# Mutating a minibinder against ribosomal protein bS16

The starting design is a helical minibinder of 94 residues that rests mainly on its fourth and fifth helices against its target, small ribosomal subunit protein bS16.

Target sequence: MVVIRLARHGRKNFPFYKIVVSDSRFSVKKRFIERIGFFNPFSLVKEKKFNINIDRFQYWINKGAKPSDRTRNLISKFNSIDT

Starting design: DSYDEAYKEFAKYKDPKALLKKLLEVVKEIYEEAKKEGKATKKMKDLVKAMEKVVDKKVKDASISFILEDVLDAESLDDFLDNLKALIKLIKQQ

Here is the predicted structure of the unmutated complex.
């Protein structure tokens, strides 16, 4: 099953997340098909805190990819909240 | 219930900055206590759950809420402590 999930990167105590399309069977191998965005909780600049490539997201959704709950919630918070 | 008591205490803070300062103090205490106890206790997790609720309502900061979820989702003590440290650094950044 193809999923859209957050892959934890960055350094200890300073996580950075990539929004990735991956096969759920390969989660332990850190393999992914495509990176379509990012979330940096520590960015002080709004434009560098969250980003997702909407075209690629829609493409994978149309292919039957399932976003994880945390991914869905994160997208909802940034796309529905302006200030 | 330890969750309800924590929520009532945090809910007293009307100013988001004052609330975050209080949360920072409590997170630091949880970090040191978890190191001493060698585990994340139910009381510690209930405190974090109350923090998440109050942050969602009064601070509305997606980054802090996300890291609070990381703390609650930790599968090991090492991850719990690492996520608490990340939370401390993130709150101090505010």
């Amino acid at each position: 099953m193809v999923v859209i999930r957050l892959a934890r990167h960055g350094r200890k105590n300073f996580p950075f997340y990539k929004i990735v399309v991956s096969d759920s069977r390969f989660s332990v191998k850190k393999r992914f098909i495509e990176r379509i965005g990012f979330f940096n909780p520590f960015s002080l600049v709004k434009e560098k805190k969250f980003n997702i490539n909407i075209d690629r997201f829609q493409y994978w959704i149309n292919k039957g990819a399932k976003p994880s709950d945390r991914t869905r919630n994160l997208i909802s918070k940034f796309n529905s909240i302006d200030t | 219930d330890s969750y309800d008591e924590a929520y009532k205490e945090f809910a007293k803070y009307k100013d988001p900055k004052a609330l975050l300062k209080k949360l920072l103090e409590v997170v630091k205490e949880i970090y040191e206590e978890a190191k001493k106890e060698g585990k994340a206790t139910k009381k510690m997790k209930d405190l974090v759950k109350a923090m998440e609720k109050v942050v969602d309502k009064k601070v509305k900061d997606a980054s802090i809420s996300f890291i609070l979820e990381d703390v609650l989702d930790a599968e090991s003590l090492d991850d719990f402590l690492d996520n608490l440290k990340a939370l401390i650094k993130l709150i101090k950044q505010q």

On helix 4, binder Phe66 lies against target Leu6, Tyr17, Phe39, Arg70 and Leu74. Helix 5 runs along the target loops carrying Asn13 and Phe42.

All structures and binding changes here are computed, and none is measured in the lab. Each step mutates the reference, the best design so far.

## Step 1

Q: Binder Lys89, on helix 5, lies against target Asn13 and Phe14. What does Lys89Arg do?

A: Predicted binding is essentially unchanged, so the reference stays. Arginine keeps the charge and both contacts, and also reaches target Phe42 without evident benefit.

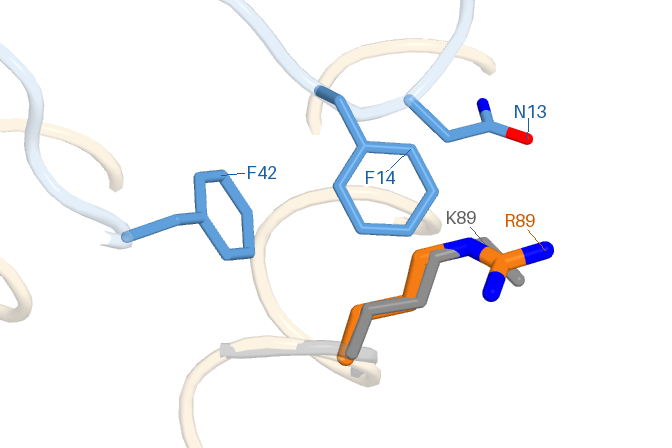
Lys89Arg beside target Asn13, Phe14 and Phe42, with the old side chain gray, the new one orange and target residues blue. In every panel, a dashed line is a polar contact in that particular model; the text counts only contacts that most of the models share.

## Step 2

Q: Binder Asp56 (helix 3) grazes target Lys77. Binder Ser63 (helix 4) hydrogen-bonds to target Lys49 and the Pro41 backbone, and binder Gln93 (helix 5) to the target's Phe42 backbone. What follows from Asp56Ser, Ser63Asp and Gln93Ile together?

A: The variant is predicted to bind more weakly and is dropped. Its placement is uncertain, so its contacts cannot be read, and no single mutation can be blamed.

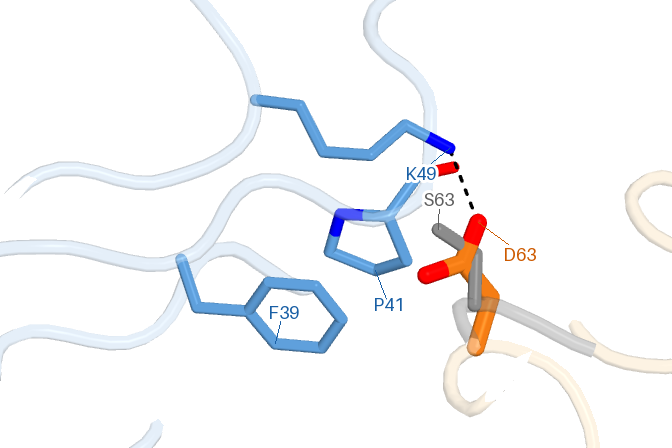
Ser63Asp with target Phe39, Pro41 and Lys49.

## Step 3

Q: Binder Leu90 and Gln93, on helix 5, both rest on target Phe42, while binder Asp56 skims target Lys77. How do Asp56Thr, Leu90Ala and Gln93Thr fare?

A: They are predicted to weaken binding greatly and are discarded. No reliable pose emerges. Shorter side chains may leave target Phe42 uncovered, though the three effects cannot be separated.

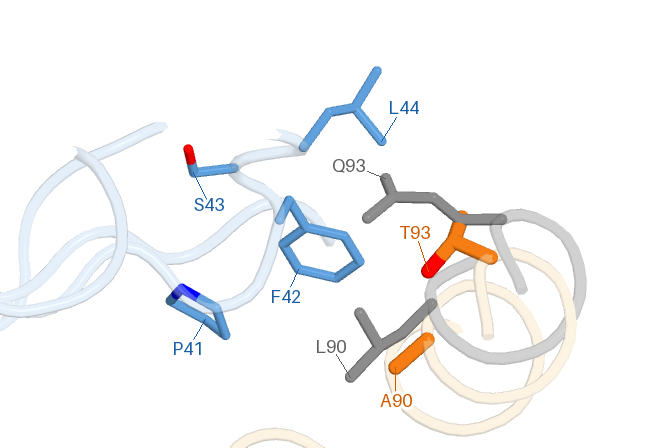
Gln93Thr and Leu90Ala near target Pro41, Phe42, Ser43 and Leu44.

## Step 4

Q: Binder Asp70, on helix 4, forms a salt bridge with target Arg70 and a hydrogen bond with target Tyr17. What about Asp70Asn?

A: This is predicted to destabilize the complex severely, leaving no trustworthy pose, and the reference stands. Asparagine is similar in size but neutral, which suggests that this arginine-bearing patch needs the negative charge.

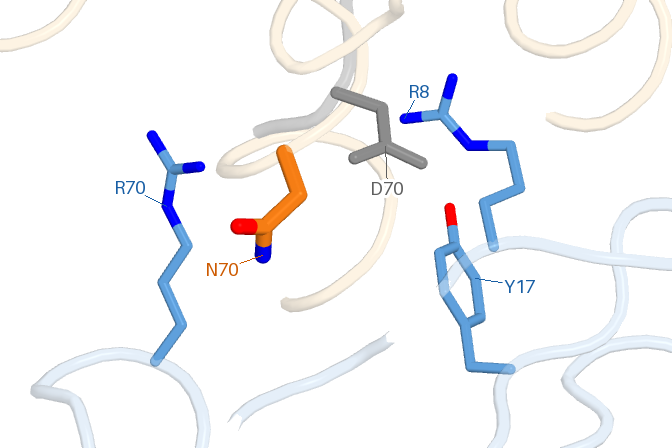
Asp70Asn with target Arg8, Tyr17 and Arg70.

## Step 5

Q: On binder helix 4, Ser63 bonds to target Pro41 and Lys49, Asp70 pairs with target Arg70, and Asp73 brushes that arginine. What do Ser63Leu, Asp70Asn and Asp73Glu do?

A: The variant is predicted to bind far worse, with no dependable placement, and is set aside. Asp70Asn alone could account for this, so little is learned about the other two.

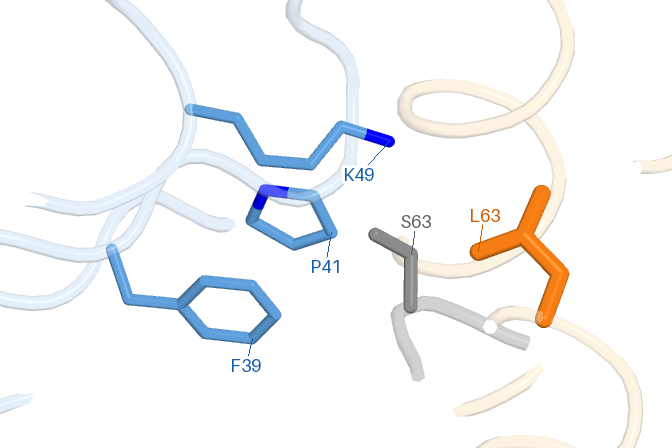
Ser63Leu, overlaid on the reference pose, with target Phe39, Pro41 and Lys49.

## Step 6

Q: Binder Lys89 contacts target Asn13 and Phe14. What happens with Lys89Gly?

A: Predicted binding holds about level, and the reference remains. Glycine only grazes target Phe42, while binder Asp82 trades its salt bridge with target Arg8 for one with Lys12. With both arginine and glycine tolerated, this side chain seems to matter little.

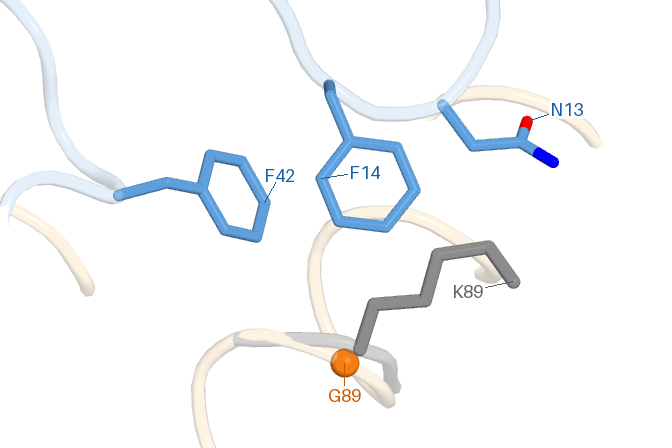
Lys89Gly near target Asn13, Phe14 and Phe42.

## Step 7

Q: Binder Asp73, on helix 4, makes only glancing contact with target Arg70. Does Asp73Thr change anything?

A: It is predicted to bind about equally well and is not kept. Threonine makes no lasting target contact, so this peripheral charge appears dispensable here.

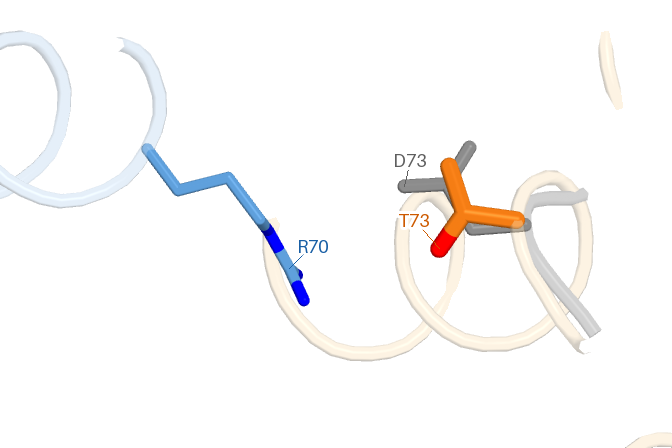
Asp73Thr near target Arg70.

## Step 8

Q: Binder Ser63 bonds to target Pro41 and Lys49, binder Glu69 (helix 4) pairs with target Arg70, and binder Ala86 (helix 5) touches target Asn13. What comes of Ser63Ala, Glu69Asp and Ala86Met?

A: A much less stable complex is predicted, without a credible pose, and the set is dropped. The missing hydroxyl, the shorter acid or the bulkier methionine could each contribute.

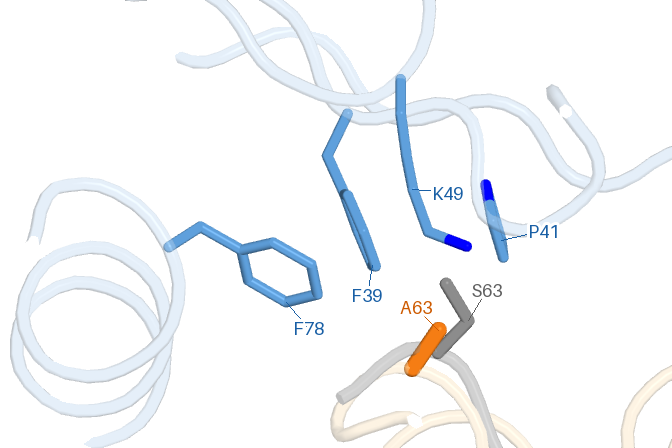
Ser63Ala with target Phe39, Pro41, Lys49 and Phe78.

## Step 9

Q: Along binder helix 5, Asn83 hydrogen-bonds to target Arg8, while Leu90 and Gln93 cover target Phe42. How do Asn83Lys, Leu90Met and Gln93Asn fare?

A: They are predicted to bind much more weakly and are not retained. The pose is uncertain. Lysine may repel target Arg8, but that mutation is not tested alone.

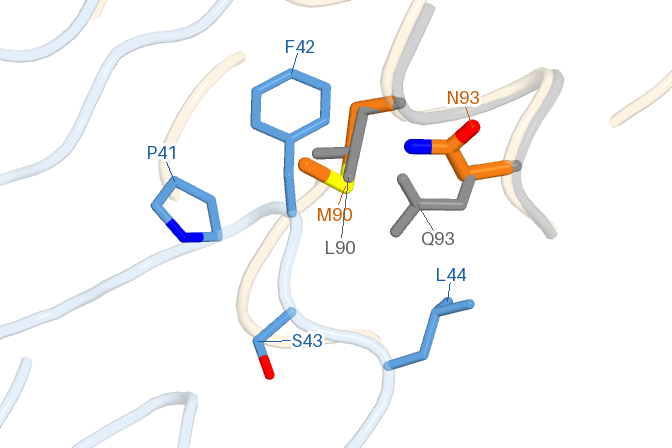
Gln93Asn and Leu90Met, overlaid on the reference pose, with target Pro41, Phe42, Ser43 and Leu44.

## Step 10

Q: Binder Ala62, at the start of helix 4, sits against target Lys77 and Phe78. What does Ala62Pro do?

A: It is predicted to strengthen binding and becomes the reference. Proline keeps both contacts and adds target Leu74. Its ring probably fills this nonpolar spot better, and proline is well tolerated at the beginning of a helix.

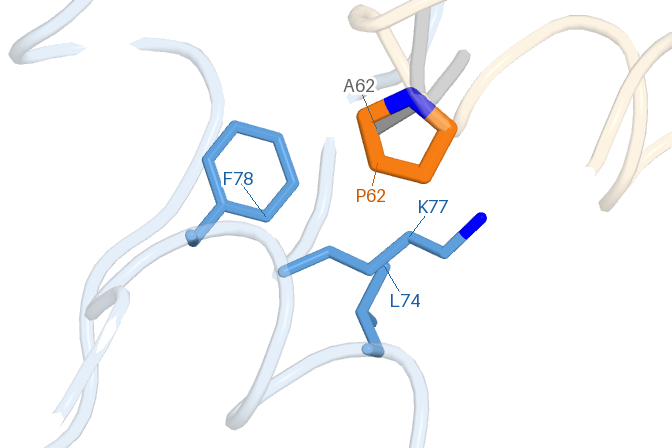
Ala62Pro with target Leu74, Lys77 and Phe78.

## Step 11

Q: Binder Asp4, on helix 1, has no regular target contact. Binder Asp70 now engages target Arg8, Tyr17 and Arg70, and binder Ala86 touches target Asn13. What follows from Asp4Tyr, Asp70Glu and Ala86Ser?

A: The variant is predicted to bind more tightly, and all three are carried forward. Binder Glu70 holds target Tyr17 and Arg70 but loses Arg8, binder Ser86 adds a hydrogen bond to the target's Asn13 backbone, and binder Tyr4 stays clear of the interface. The new bond may help, but credit cannot be assigned.

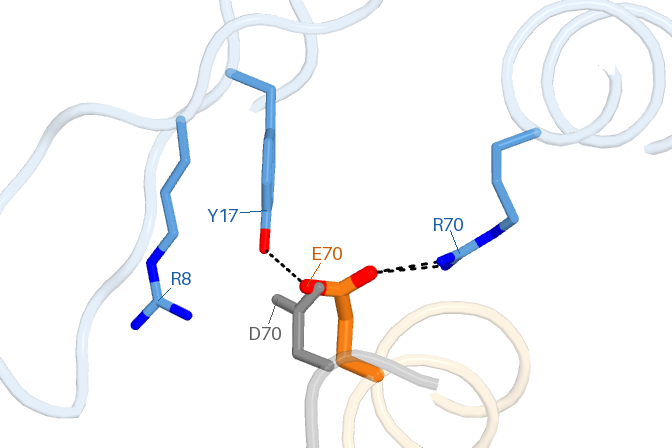
Asp70Glu with target Arg8, Tyr17 and Arg70.

## Step 12

Q: Binder Val59, in the loop before helix 4, makes no consistent target contact. What about Val59Arg?

A: This is predicted to stabilize the complex and gives the new reference. Binder Arg59 and Asp56 both gain backbone hydrogen bonds with target Lys77, although binder Asp82 loses bonds to target Arg8 and Asn13. The benefit may come from how the loop settles, more than from arginine's charge.

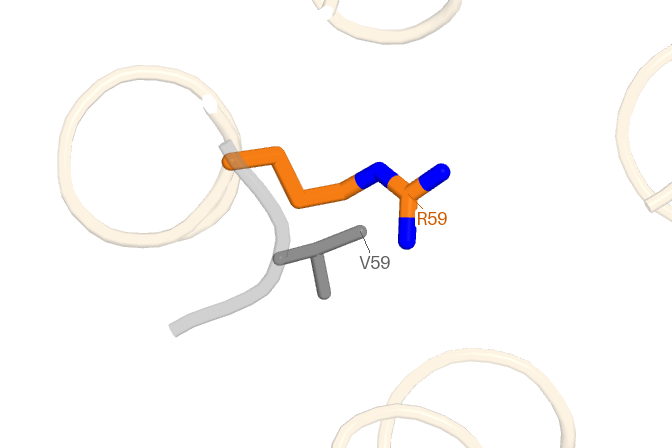
Val59Arg, with no target residue near enough to draw.

## Step 13

Q: Binder Lys85, on helix 5, leans on target Asn13. What does Lys85Met do?

A: Far weaker binding is predicted, so lysine stays. Methionine still touches target Asn13, but binder Lys43 nears the like-charged target Lys12, and binder Asp56 and Arg59 lose their bonds to target Lys77. The local contact does not explain this, and the binder may have shifted.

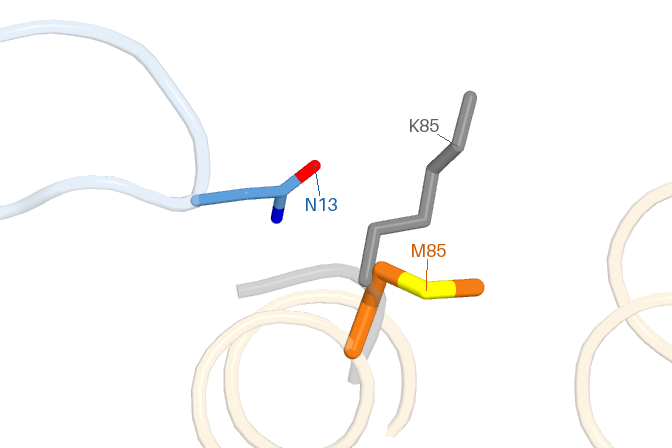
Lys85Met beside target Asn13.

## Step 14

Q: Binder Ile67, on helix 4, lightly touches target Pro15, Tyr17 and Pro41. How does Ile67Phe fare?

A: It is predicted to bind much worse and is discarded. The ring presses on target Pro15, Pro41 and Phe42, but the backbone bonds to target Lys77 vanish, as does binder Pro62's contact with target Leu74. The extra bulk may pry the helix out of position.

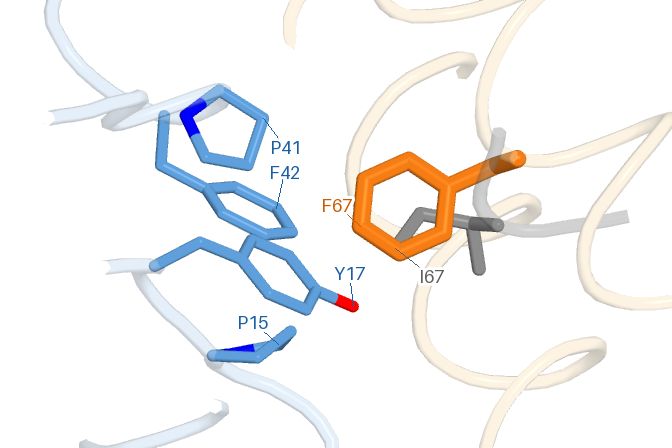
Ile67Phe with target Pro15, Tyr17, Pro41 and Phe42.

## Step 15

Q: Binder Ser65, on helix 4, has no persistent target contact. What happens with Ser65Phe?

A: The mutation is predicted to weaken binding sharply, so serine remains. Phenylalanine makes no steady contact either, yet binder Asp56 and Arg59 again release target Lys77. The effect looks indirect, perhaps a disturbance of the neighboring binder loop.

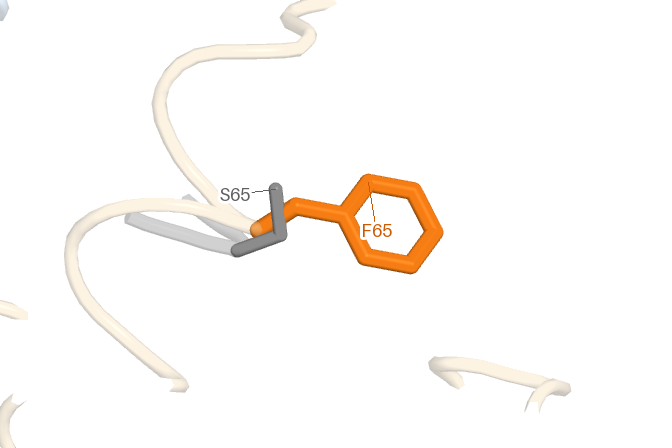
Ser65Phe, with no target residue within drawing range.

## Step 16

Q: Binder Ser86 hydrogen-bonds to the backbone of target Asn13. What does Ser86Glu do?

A: It is predicted to destabilize the complex substantially and is dropped. Glutamate forms a salt bridge with target Arg8 and touches Asn13 and Pro15, but the serine's bond is gone. Binder Glu70 also loses target Tyr17 and its regained bridge to Arg8, suggesting that the longer acid crowds the site and competes for that arginine.

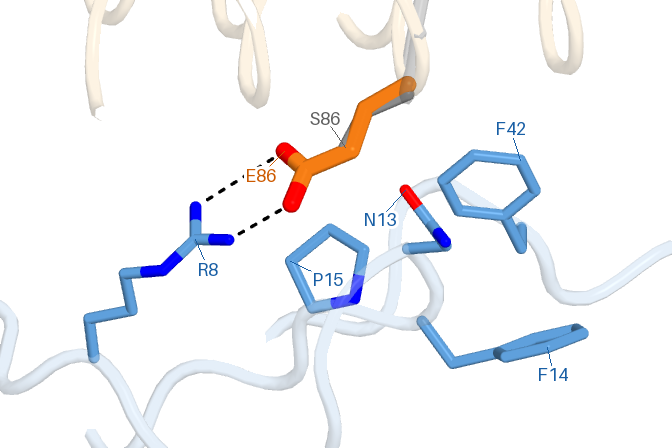
Ser86Glu with target Arg8, Asn13, Phe14, Pro15 and Phe42.

## Step 17

Q: Binder Gln93 lies against target Phe42 and Leu44 and bonds to the Phe42 backbone. What about Gln93Met?

A: Predicted binding hardly moves, and the reference is kept. Methionine preserves the packing without the hydrogen bond, so reach may matter more than polarity here.

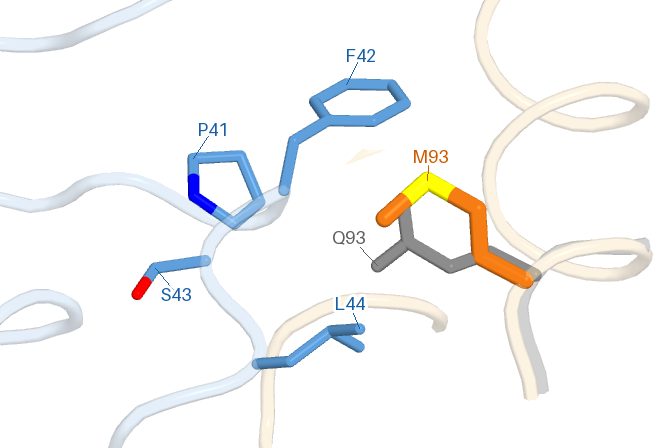
Gln93Met with target Pro41, Phe42, Ser43 and Leu44.

## What this target wants

The best design comes from step 12 and carries Asp4Tyr, Val59Arg, Ala62Pro, Asp70Glu and Ala86Ser. It is predicted to bind far better than the start, with a confidently modelled interface.

Final design: DSYYEAYKEFAKYKDPKALLKKLLEVVKEIYEEAKKEGKATKKMKDLVKAMEKVVDKKRKDPSISFILEEVLDAESLDDFLDNLKSLIKLIKQQ

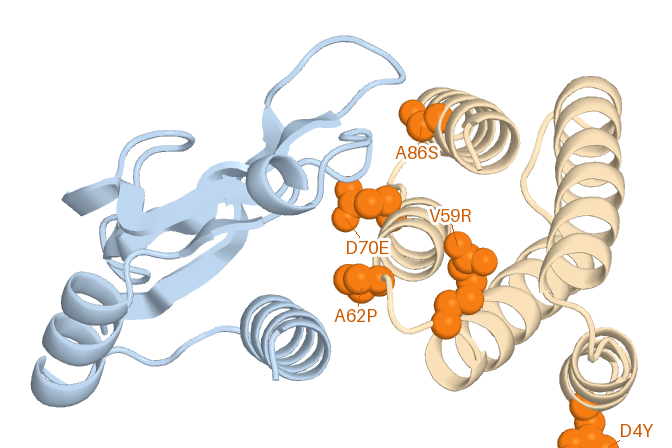
The final complex, with the target pale blue, the binder pale orange and side chains that differ from the start as orange spheres.

On binder helix 4, the predictions favor an acid at position 70 facing target Arg8, Tyr17 and Arg70, and proline at 62 against target Leu74, Lys77 and Phe78. Binder Phe66 supplies central aromatic packing but is never varied, while binder Ser63 and Glu69 supply polar contacts and are changed only in combinations. In the preceding binder loop, arginine is favored at 59, with a backbone bond to target Lys77.

On binder helix 5, the predictions favor Lys85 and a small residue at 86 beside target Asn13. Binder Leu90 and a long side chain at 93 cover target Phe42, and binder Asn83 bonds to target Arg8. Binder positions 73 and 89 appear tolerant.

The predictions argue against neutralizing binder position 70, putting phenylalanine at 65 or 67, methionine at 85 or glutamate at 86, and making any new contact at the expense of the hold on target Lys77 or Tyr17.